# Mutating an antibody Fv against a gamma-glutamylcyclotransferase family protein

The target is a gamma-glutamylcyclotransferase family protein from an Alphaproteobacteria bacterium.

Target sequence: MHNIFVYGTLKRGYPNFDTGMGGTAFVGAYRTVELYPLVIGGPWLSPNLIDEPGVGHQVTGEIFTATDEAVEFLDHFEMTHIAIGYRRVERSFEALDGDTVTTAWVYVRDRENIDGAIEELTDTYPLDQRYIIPSKRPKT

Starting Fv, with heavy and light chains each numbered sequentially: VH: EVQLVESGGGLVQPGKSLKLSCEASGFTFSDYSMHWVRQAPGRGLESVAYIKYDSSTIKYADAVKGRFTVSRDNAKNLLFLQMNILKSEDTAMYYCARDLRGLDYWGQGTMVTVSS VL: DIQMTQSPSSLPASLGDRVTINCQASQDTFNLVNWYQQKPGKAPKLLIYYASNLADGVPSRFSGSGSGRDSSFTISSLESEDIGSYYCQQMGFSRSTFGPGTKLEIK

In silico complex, binder last:
Amino acid sequence: MHNIFVYGTLKRGYPNFDTGMGGTAFVGAYRTVELYPLVIGGPWLSPNLIDEPGVGHQVTGEIFTATDEAVEFLDHFEMTHIAIGYRRVERSFEALDGDTVTTAWVYVRDRENIDGAIEELTDTYPLDQRYIIPSKRPKT
Amino acid sequence: EVQLVESGGGLVQPGKSLKLSCEASGFTFSDYSMHWVRQAPGRGLESVAYIKYDSSTIKYADAVKGRFTVSRDNAKNLLFLQMNILKSEDTAMYYCARDLRGLDYWGQGTMVTVSS
Amino acid sequence: DIQMTQSPSSLPASLGDRVTINCQASQDTFNLVNWYQQKPGKAPKLLIYYASNLADGVPSRFSGSGSGRDSSFTISSLESEDIGSYYCQQMGFSRSTFGPGTKLEIK
């Protein structure tokens, strides 16, 4: 079993939760221990946690426990096998009540891999109607 | 247009070596993980090898471990399969394929026949 | 390694038939199952990815579903161009594996 922190479209009530987090168990609401930039960018207007610790904000999200199989699905879903896709890394998170710190895997991006304009967020990714779900994307 | 073109197949004797190539065009090759998949005549598809876009992860079928080596040259848009100590059971059409969401583009294959 | 089985191995069918091919994995695949069509003498073509998503350009008469270890592939109304072999593939742990295939033939 592994802890997975999600901050974007995989959060409960968000467009990709049902597809991506099936077979996982909700743990709680958390935020990053370090500051990170959180941006909307790329051709699908996806949320991106930028791997630049110490810059930006403590980003809020949710931790789930996941089996090895669920993590392998998420690795494919987040396109970690594509060079400009997300990377899975281990980082530290604190419960929103501030009492508990744990480690979890999280999917991050490198800033140079985000094509086009970016929109800076603060601590939270809101439900964003502009996001283009995978089923509506052109194939190339 | 996306194209993958395999080459280097042929007739070889058991115990010999052969190197296959796959030339990619129409996409940024260095962004994609790649697969080798083979098909013996009249048989089904069999995964042979996987290589991540940066070569940091490489995986092989049990039947070829220690004998086959997958590699890539991203500057030249080339994928390779070095096949050593060939056996009759390695006789197959060998395909290279691009990994996106599934194997979305395949070459037409190159035939390898291992026979005395 | 995840082993894949496929049934039936051979499927004679008539034009217009509803055709279903089943695939079973030795463990939960989390819907990381793809379906390919292969016409004689040609390379395989991706039809369905991640259990139920149509690949680009694939007609809507093709569909797929999956749950746990089980996946199915359906052609709602068989056309003559659909004749060929069909393979499921899991892309789970470690390395990918294919099912043994189903040969779809005209009765």
């Amino acid at each position: 079993m592994h802890n997975i922190f999600v901050y974007g479209t995989l959060k409960r009530g968000y467009p990709n939760f049902d597809t991506g987090m099936g077979g996982t168990a909700f743990v709680g609401a958390y935020r990053t221990v370090e500051l990170y930039p959180l941006v909307i960018g790329g051709p699908w207007l996806s949320p991106n946690l930028i791997d630049e610790p110490g810059v930006g904000h403590q980003v809020t999200g949710e931790i789930f426990t996941a089996t090895d199989e669920a993590v392998e699905f998420l690795d494919h879903f987040e396109m970690t096998h594509i060079a400009i896709g997300y990377r899975r890394v281990e980082r530290s998170f604190e419960a929103l009540d501030g009492d508990t710190v744990t480690t979890a895997w999280v999917y991050v991006r490198d800033r140079e891999n985000i094509d086009g304009a970016i929109e800076e967020l603060t601590d939270t990714y809101p439900l964003d109607q502009r996001y283009i779900i995978p089923s509506k994307r052109p194939k190339t | 247009e996306v194209q993958l073109v395999e080459s280097g197949g042929g007739l070889v004797q058991p115990g010999k070596s052969l190197k296959l190539s796959c030339e990619a065009s129409g996409f940024t090759f260095s962004d994609y993980s790649m697969h080798w998949v083979r098909q013996a005549p009249g048989r089904g598809l069999e995964s042979v090898a996987y290589i991540k876009y940066d070569s940091s992860t490489i995986k092989y079928a049990d039947a070829v471990k220690g004998r086959f080596t997958v590699s890539r040259d991203n500057a030249k848009n080339l994928l390779f399969l070095q096949m050593n100590i060939l056996k009759s059971e390695d006789t197959a059409m060998y395909y290279c394929a691009r990994d996106l969401r599934g194997l979305d583009y395949w070459g037409q294959g190159t035939m390898v026949t291992v026979s005395s | 390694d995840i082993q894949m089985t496929q049934s039936p191995s051979s499927l004679p069918a008539s034009l217009g038939d509803r055709v279903t091919i089943n695939c079973q994995a030795s463990q939960d695949t989390f819907n990381l199952v793809n379906w390919y069509q292969q016409k004689p003498g040609k390379a395989p073509k991706l039809l369905i990815y991640y259990a139920s998503n149509l690949a680009d350009g694939v007609p809507s008469r093709f569909s797929g579903s999956g749950s746990g270890r089980d996946s199915s592939f359906t052609i709602s109304s068989l056309e003559s161009e659909d004749i060929g072999s069909y393979y499921c593939q899991q892309m789970g742990f470690s390395r990918s594996t294919f099912g043994p295939g189903t040969k779809l033939e005209i009765k």

All structures and binding effects here are computed predictions that only experiments could confirm.

## The heavy loops and light CDR-L1

What happens when heavy D31K, S33H and L100S are combined with light L32G? The mutant is predicted to be strongly deleterious, so the starting Fv remains the template, the design being mutated. The original heavy residues touch target M79 and H81–A83, and light L32 touches target F73 and H76. The mutant has no reliable pose, and no single mutation can be blamed.

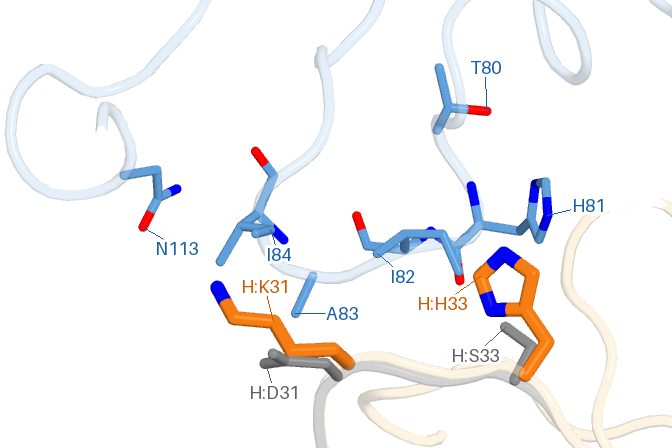
Heavy D31K and S33H overlaid on the template pose near target T80–I84, with old side chains gray, new ones orange and target residues blue. These views use one predicted model apiece and draw its polar contacts as dashes; the text follows the consensus of the predictions, so the two can differ.

What does heavy R101Y do in CDR-H3? It is predicted to be beneficial and enters the template. Both side chains rest against target M79, but arginine also sits near target R137, so tyrosine probably relieves repulsion between positive charges. Elsewhere, light F30 reaches target G22 and light N53 hydrogen-bonds to the target S135 backbone, while light F93 loses its packing against target E72.

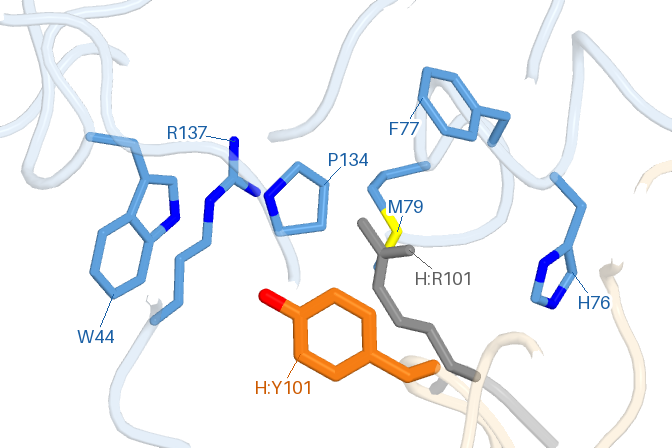
Heavy R101Y beside target M79 and R137.

How does heavy Y53R fare in CDR-H2? The prediction is strongly deleterious. Tyrosine lies across target H81, I82 and A83, whereas the mutant cannot be placed with confidence. A flexible, charged side chain is probably a poor substitute for a flat ring here.

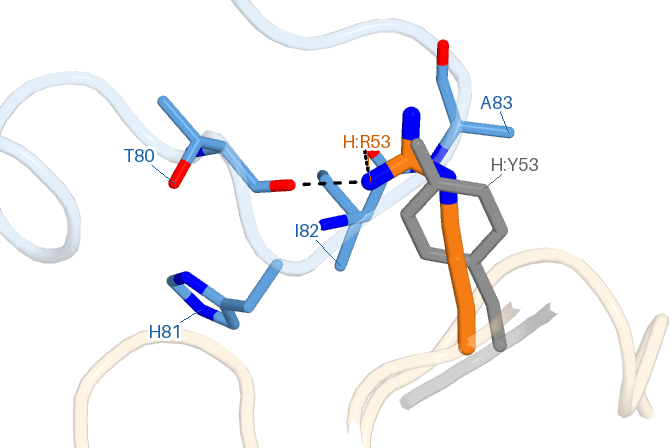
Heavy Y53R beside target T80–A83.

## Light CDR-L2 and CDR-L1

What follows from light N53Y in CDR-L2? It is predicted to be neutral and is not kept. A hydrogen bond to the target S135 backbone gives way to ring packing against target P134 and S135. Light Y49 gains a hydrogen bond and light D56 loses one, so gains and losses may cancel.

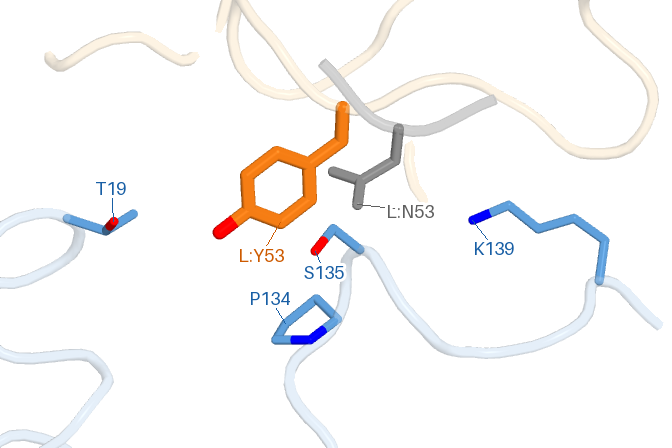
Light N53Y beside target P134 and S135.

And light F30L in CDR-L1? This too is predicted to be neutral, leaving the template unchanged. Leucine loses target G22 but still meets target A70 and F73, suggesting that a smaller hydrophobic group suffices.

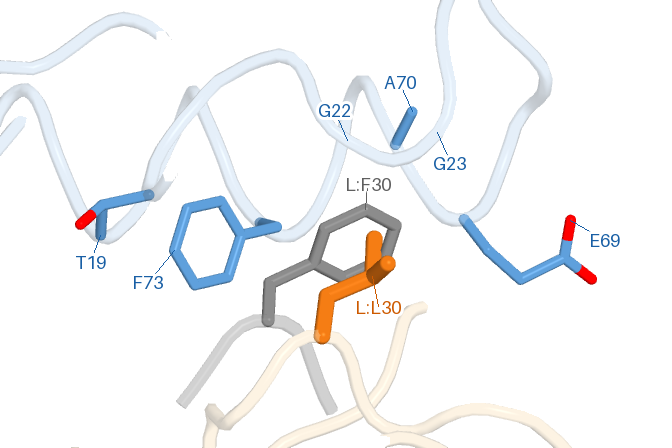
Light F30L beside target G22, A70 and F73.

## Heavy CDR-H1 and CDR-H3

What is the effect of heavy Y32R in CDR-H1? It is predicted to be strongly deleterious. Tyrosine leans on target I82, a nonpolar partner that probably suits arginine poorly, and no dependable pose emerges for the mutant.

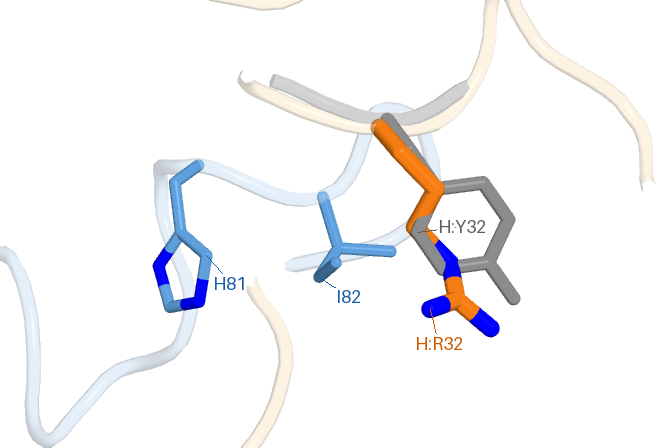
Heavy Y32R beside target H81 and I82.

What about the opposite charge, heavy Y32E? The predicted effect is deleterious, though less severe. Glutamate only grazes target H81 and I82, and light N53 and D56 lose their hydrogen bonds. With both charges disfavored, the ring's packing seems to be what matters, and tyrosine stays.

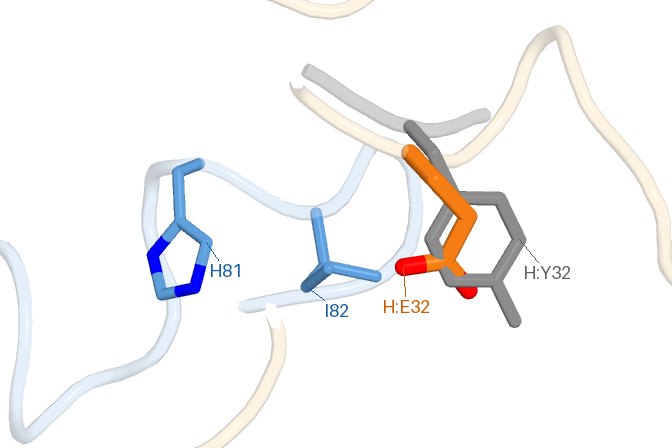
Heavy Y32E beside target H81 and I82.

How do heavy D31M, D99N and Y101H fare with light F30I? Together they are predicted to be strongly deleterious. In the template, heavy D31 and D99 hydrogen-bond to target A83 and H76 respectively, heavy Y101 meets target M79, and light F30 meets target G22, A70 and F73. Without a trustworthy mutant pose, the cause stays unresolved.

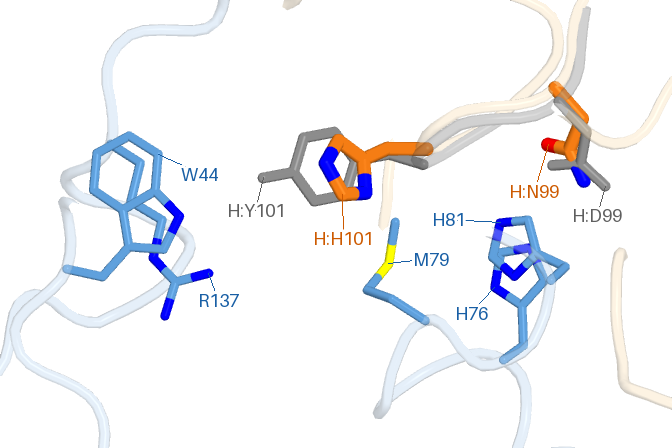
Heavy Y101H and D99N overlaid on the template pose near target H76, M79 and H81.

## Light CDR-L2 and the wider binding face

What does light Y50L do in CDR-L2? It is predicted to be deleterious and is dropped. Tyrosine only brushes target H76, F77 and M79, while leucine settles against target F73 and F77. Light F30 loses target G22, but other contacts appear, so the contacts do not readily explain the result.

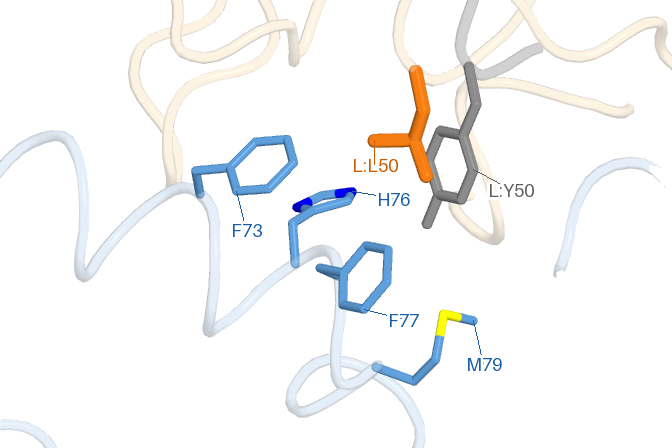
Light Y50L beside target F73, H76, F77 and M79.

What comes of heavy L100F with light N53G, F93M and R95Y? The set is predicted to be neutral and is not adopted. Heavy F100 preserves leucine's contacts with target M79, H81 and I82. Light G53 gives up target S135, perhaps offset by light M93 in CDR-L3, which engages target E72, D75, H76 and H81. Light position 95 makes no lasting contact either way.

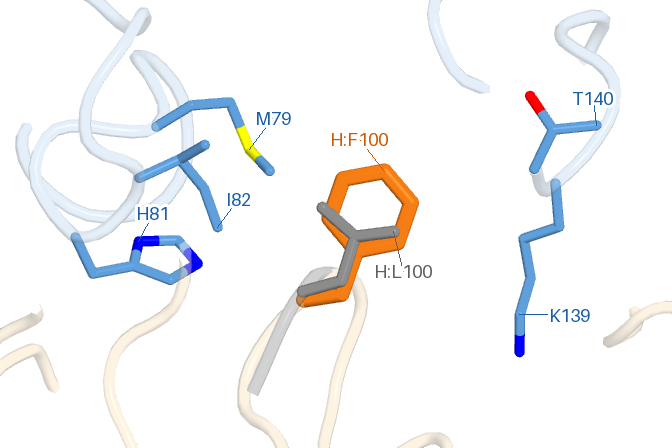
Heavy L100F beside target M79, H81 and I82.

What if heavy Y32L joins light Y49S, D56E and R95K? A strongly deleterious effect is predicted. The template has heavy Y32 against target I82, light Y49 against target K139, and light D56 against target K139 and T140, with light R95 unengaged. Losing the rings may matter, but the pose is uncertain and no mutation is isolated.

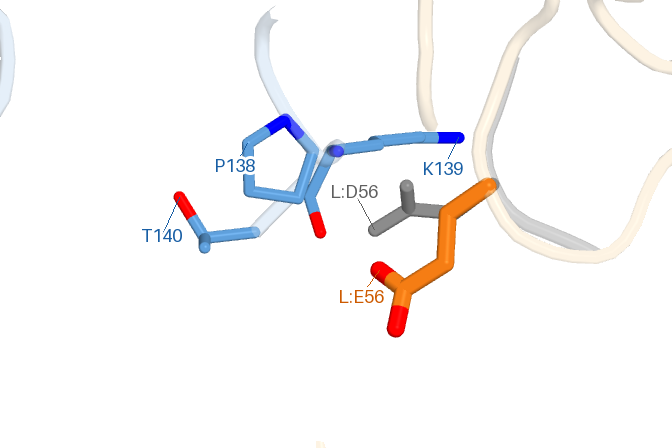
Light D56E beside target P138, K139 and T140.

How do heavy Y53F and L100E combine with light F30L and N53Y? The mutant is predicted to be beneficial, and all four mutations enter the template. Heavy F53 retains the packing across target H81–A83, so the hydroxyl looks dispensable. Heavy E100 loses target M79 and I82 but keeps its backbone hydrogen bond to target H81.

Light L30 now touches target G22, G23, E69 and A70, and light Y53 hydrogen-bonds to target T19 while resting on target P134. Each light mutation is predicted to be neutral alone, so the gain may come from the heavy mutations or from the combination.

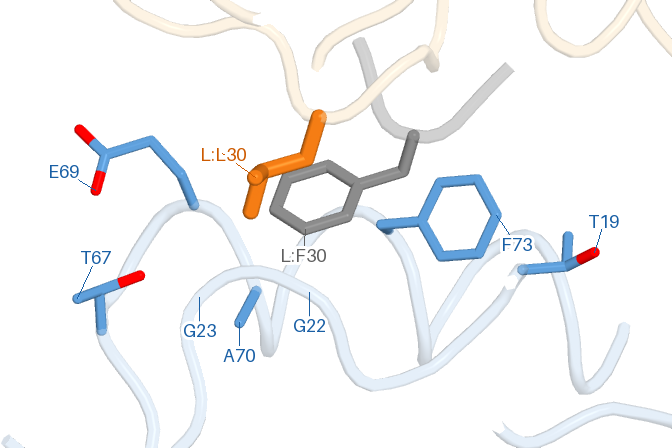
Light F30L beside target G22, G23, E69 and A70.

What does light Y49R do in the framework beside CDR-L2? It is predicted to be strongly deleterious. Tyrosine makes only glancing contact with target P134, too little to explain why the mutant lacks a reliable pose. Repulsion from nearby target K139 is one possibility, and lost support for the loop is another.

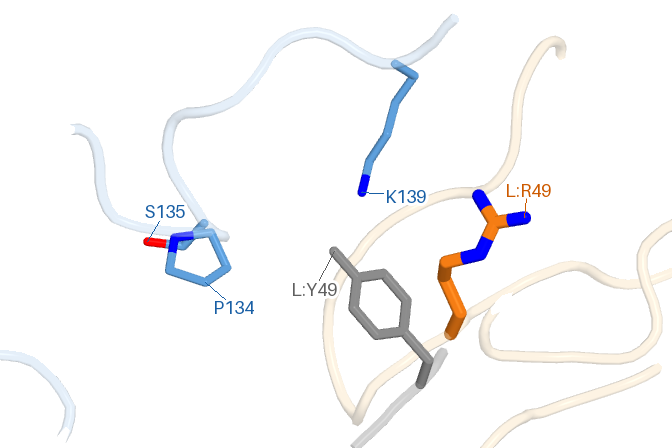
Light Y49R beside target P134, S135 and K139.

## The light loops facing target E72 and F73

What happens with light L32G alone, in CDR-L1? It is predicted to be strongly beneficial and joins the template. Leucine presses against target F73 and H76, whereas glycine hardly reaches F73. Light N31 and M91 now pack against that target ring, and light N31 hydrogen-bonds to the target T19 backbone. Removing bulk probably lets these neighbors move closer. The first mutant also contains light L32G, which shows how a different background can conceal a useful mutation.

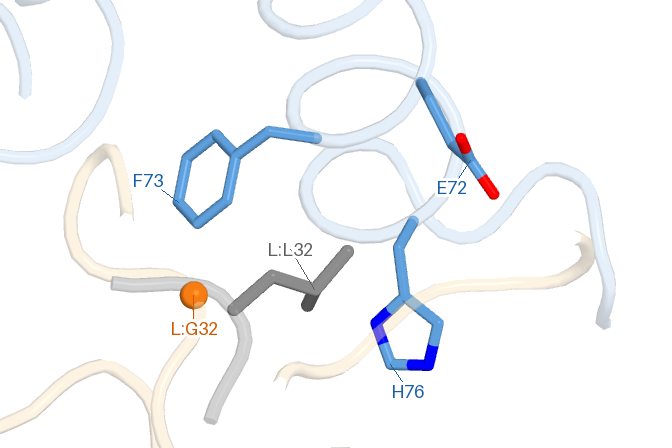
Light L32G beside target E72, F73 and H76.

How does another glycine, light S94G in CDR-L3, fare? The prediction is neutral, so serine stays. This position loses its backbone hydrogen bond to target E72, but light R95 forms a salt bridge with the same glutamate, which may compensate.

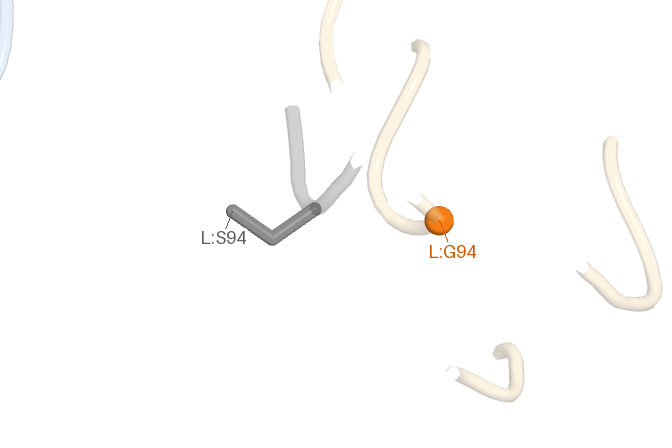
Light S94G with the old binder overlaid on the new pose and no target residue near enough to draw.

## The heavy loops around target T80

What is the effect of heavy K52R in CDR-H2? It is predicted to be neutral, and lysine is retained. Arginine keeps the charge and turns a faint contact with target T80 into a hydrogen bond to its backbone. Light R95 also gains a salt bridge with target E72, so added polar contacts need not improve predicted binding.

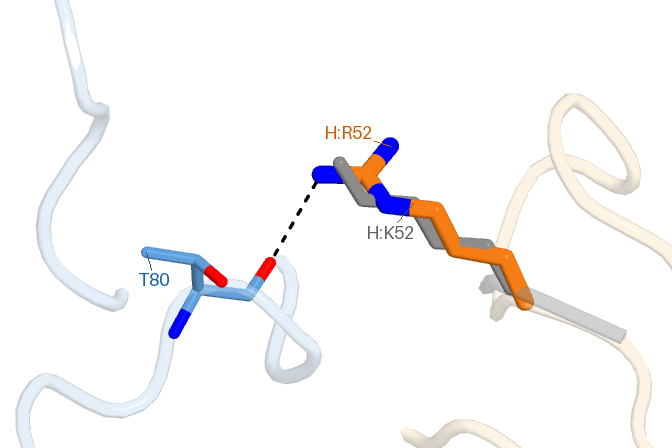
Heavy K52R beside target T80.

What results from heavy F53R, E100D and Y101T with light D56P? The combination is predicted to be strongly deleterious. The template's residues contact target M79, H81–A83 and K139, while the mutant has no convincing pose. Arginine at heavy 53 is a plausible cause, given its earlier result alone, though the others may contribute.

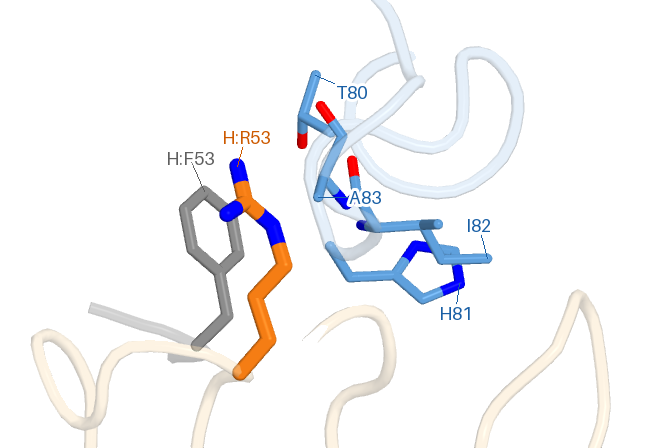
Heavy F53R beside target T80–A83.

## The whole interface

The best design carries heavy Y53F, L100E and R101Y with light F30L, L32G and N53Y. Together these are predicted to be strongly beneficial relative to the start, with a confidently modelled interface.

Final Fv: VH: EVQLVESGGGLVQPGKSLKLSCEASGFTFSDYSMHWVRQAPGRGLESVAYIKFDSSTIKYADAVKGRFTVSRDNAKNLLFLQMNILKSEDTAMYYCARDEYGLDYWGQGTMVTVSS VL: DIQMTQSPSSLPASLGDRVTINCQASQDTLNGVNWYQQKPGKAPKLLIYYASYLADGVPSRFSGSGSGRDSSFTISSLESEDIGSYYCQQMGFSRSTFGPGTKLEIK

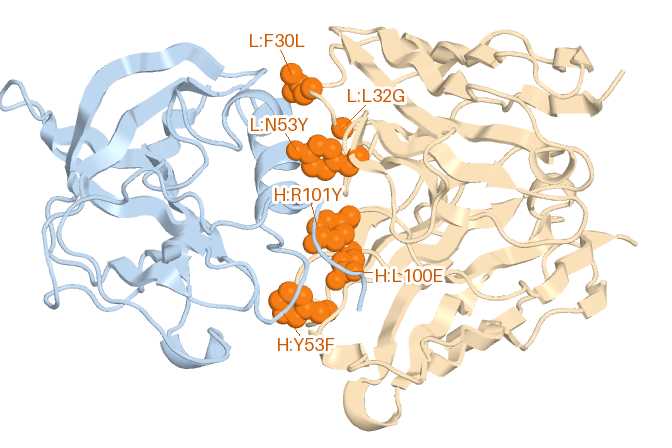
The final complex, with the target pale blue, the binder pale orange and side chains that differ from the start as orange spheres.

On the heavy chain, the predictions favor aromatic rings at 32, 53 and 101 against the target's M79–A83 loop. Hydrogen bonds accompany them, from heavy D31 to target A83, from heavy S33 and the heavy E100 backbone to target H81, and from heavy D99 to target H76.

On the light chain, they favor glycine at 32, apparently giving N31 and M91 access to target F73, and tyrosines at 49 and 50, facing target P134 and F73–F77 respectively. Light 30 accepts leucine or phenylalanine, and light 53 asparagine or tyrosine.

The predictions disfavor either charge at heavy 32, arginine at heavy 53 or light 49, and a positive charge at heavy 101 beside target R137.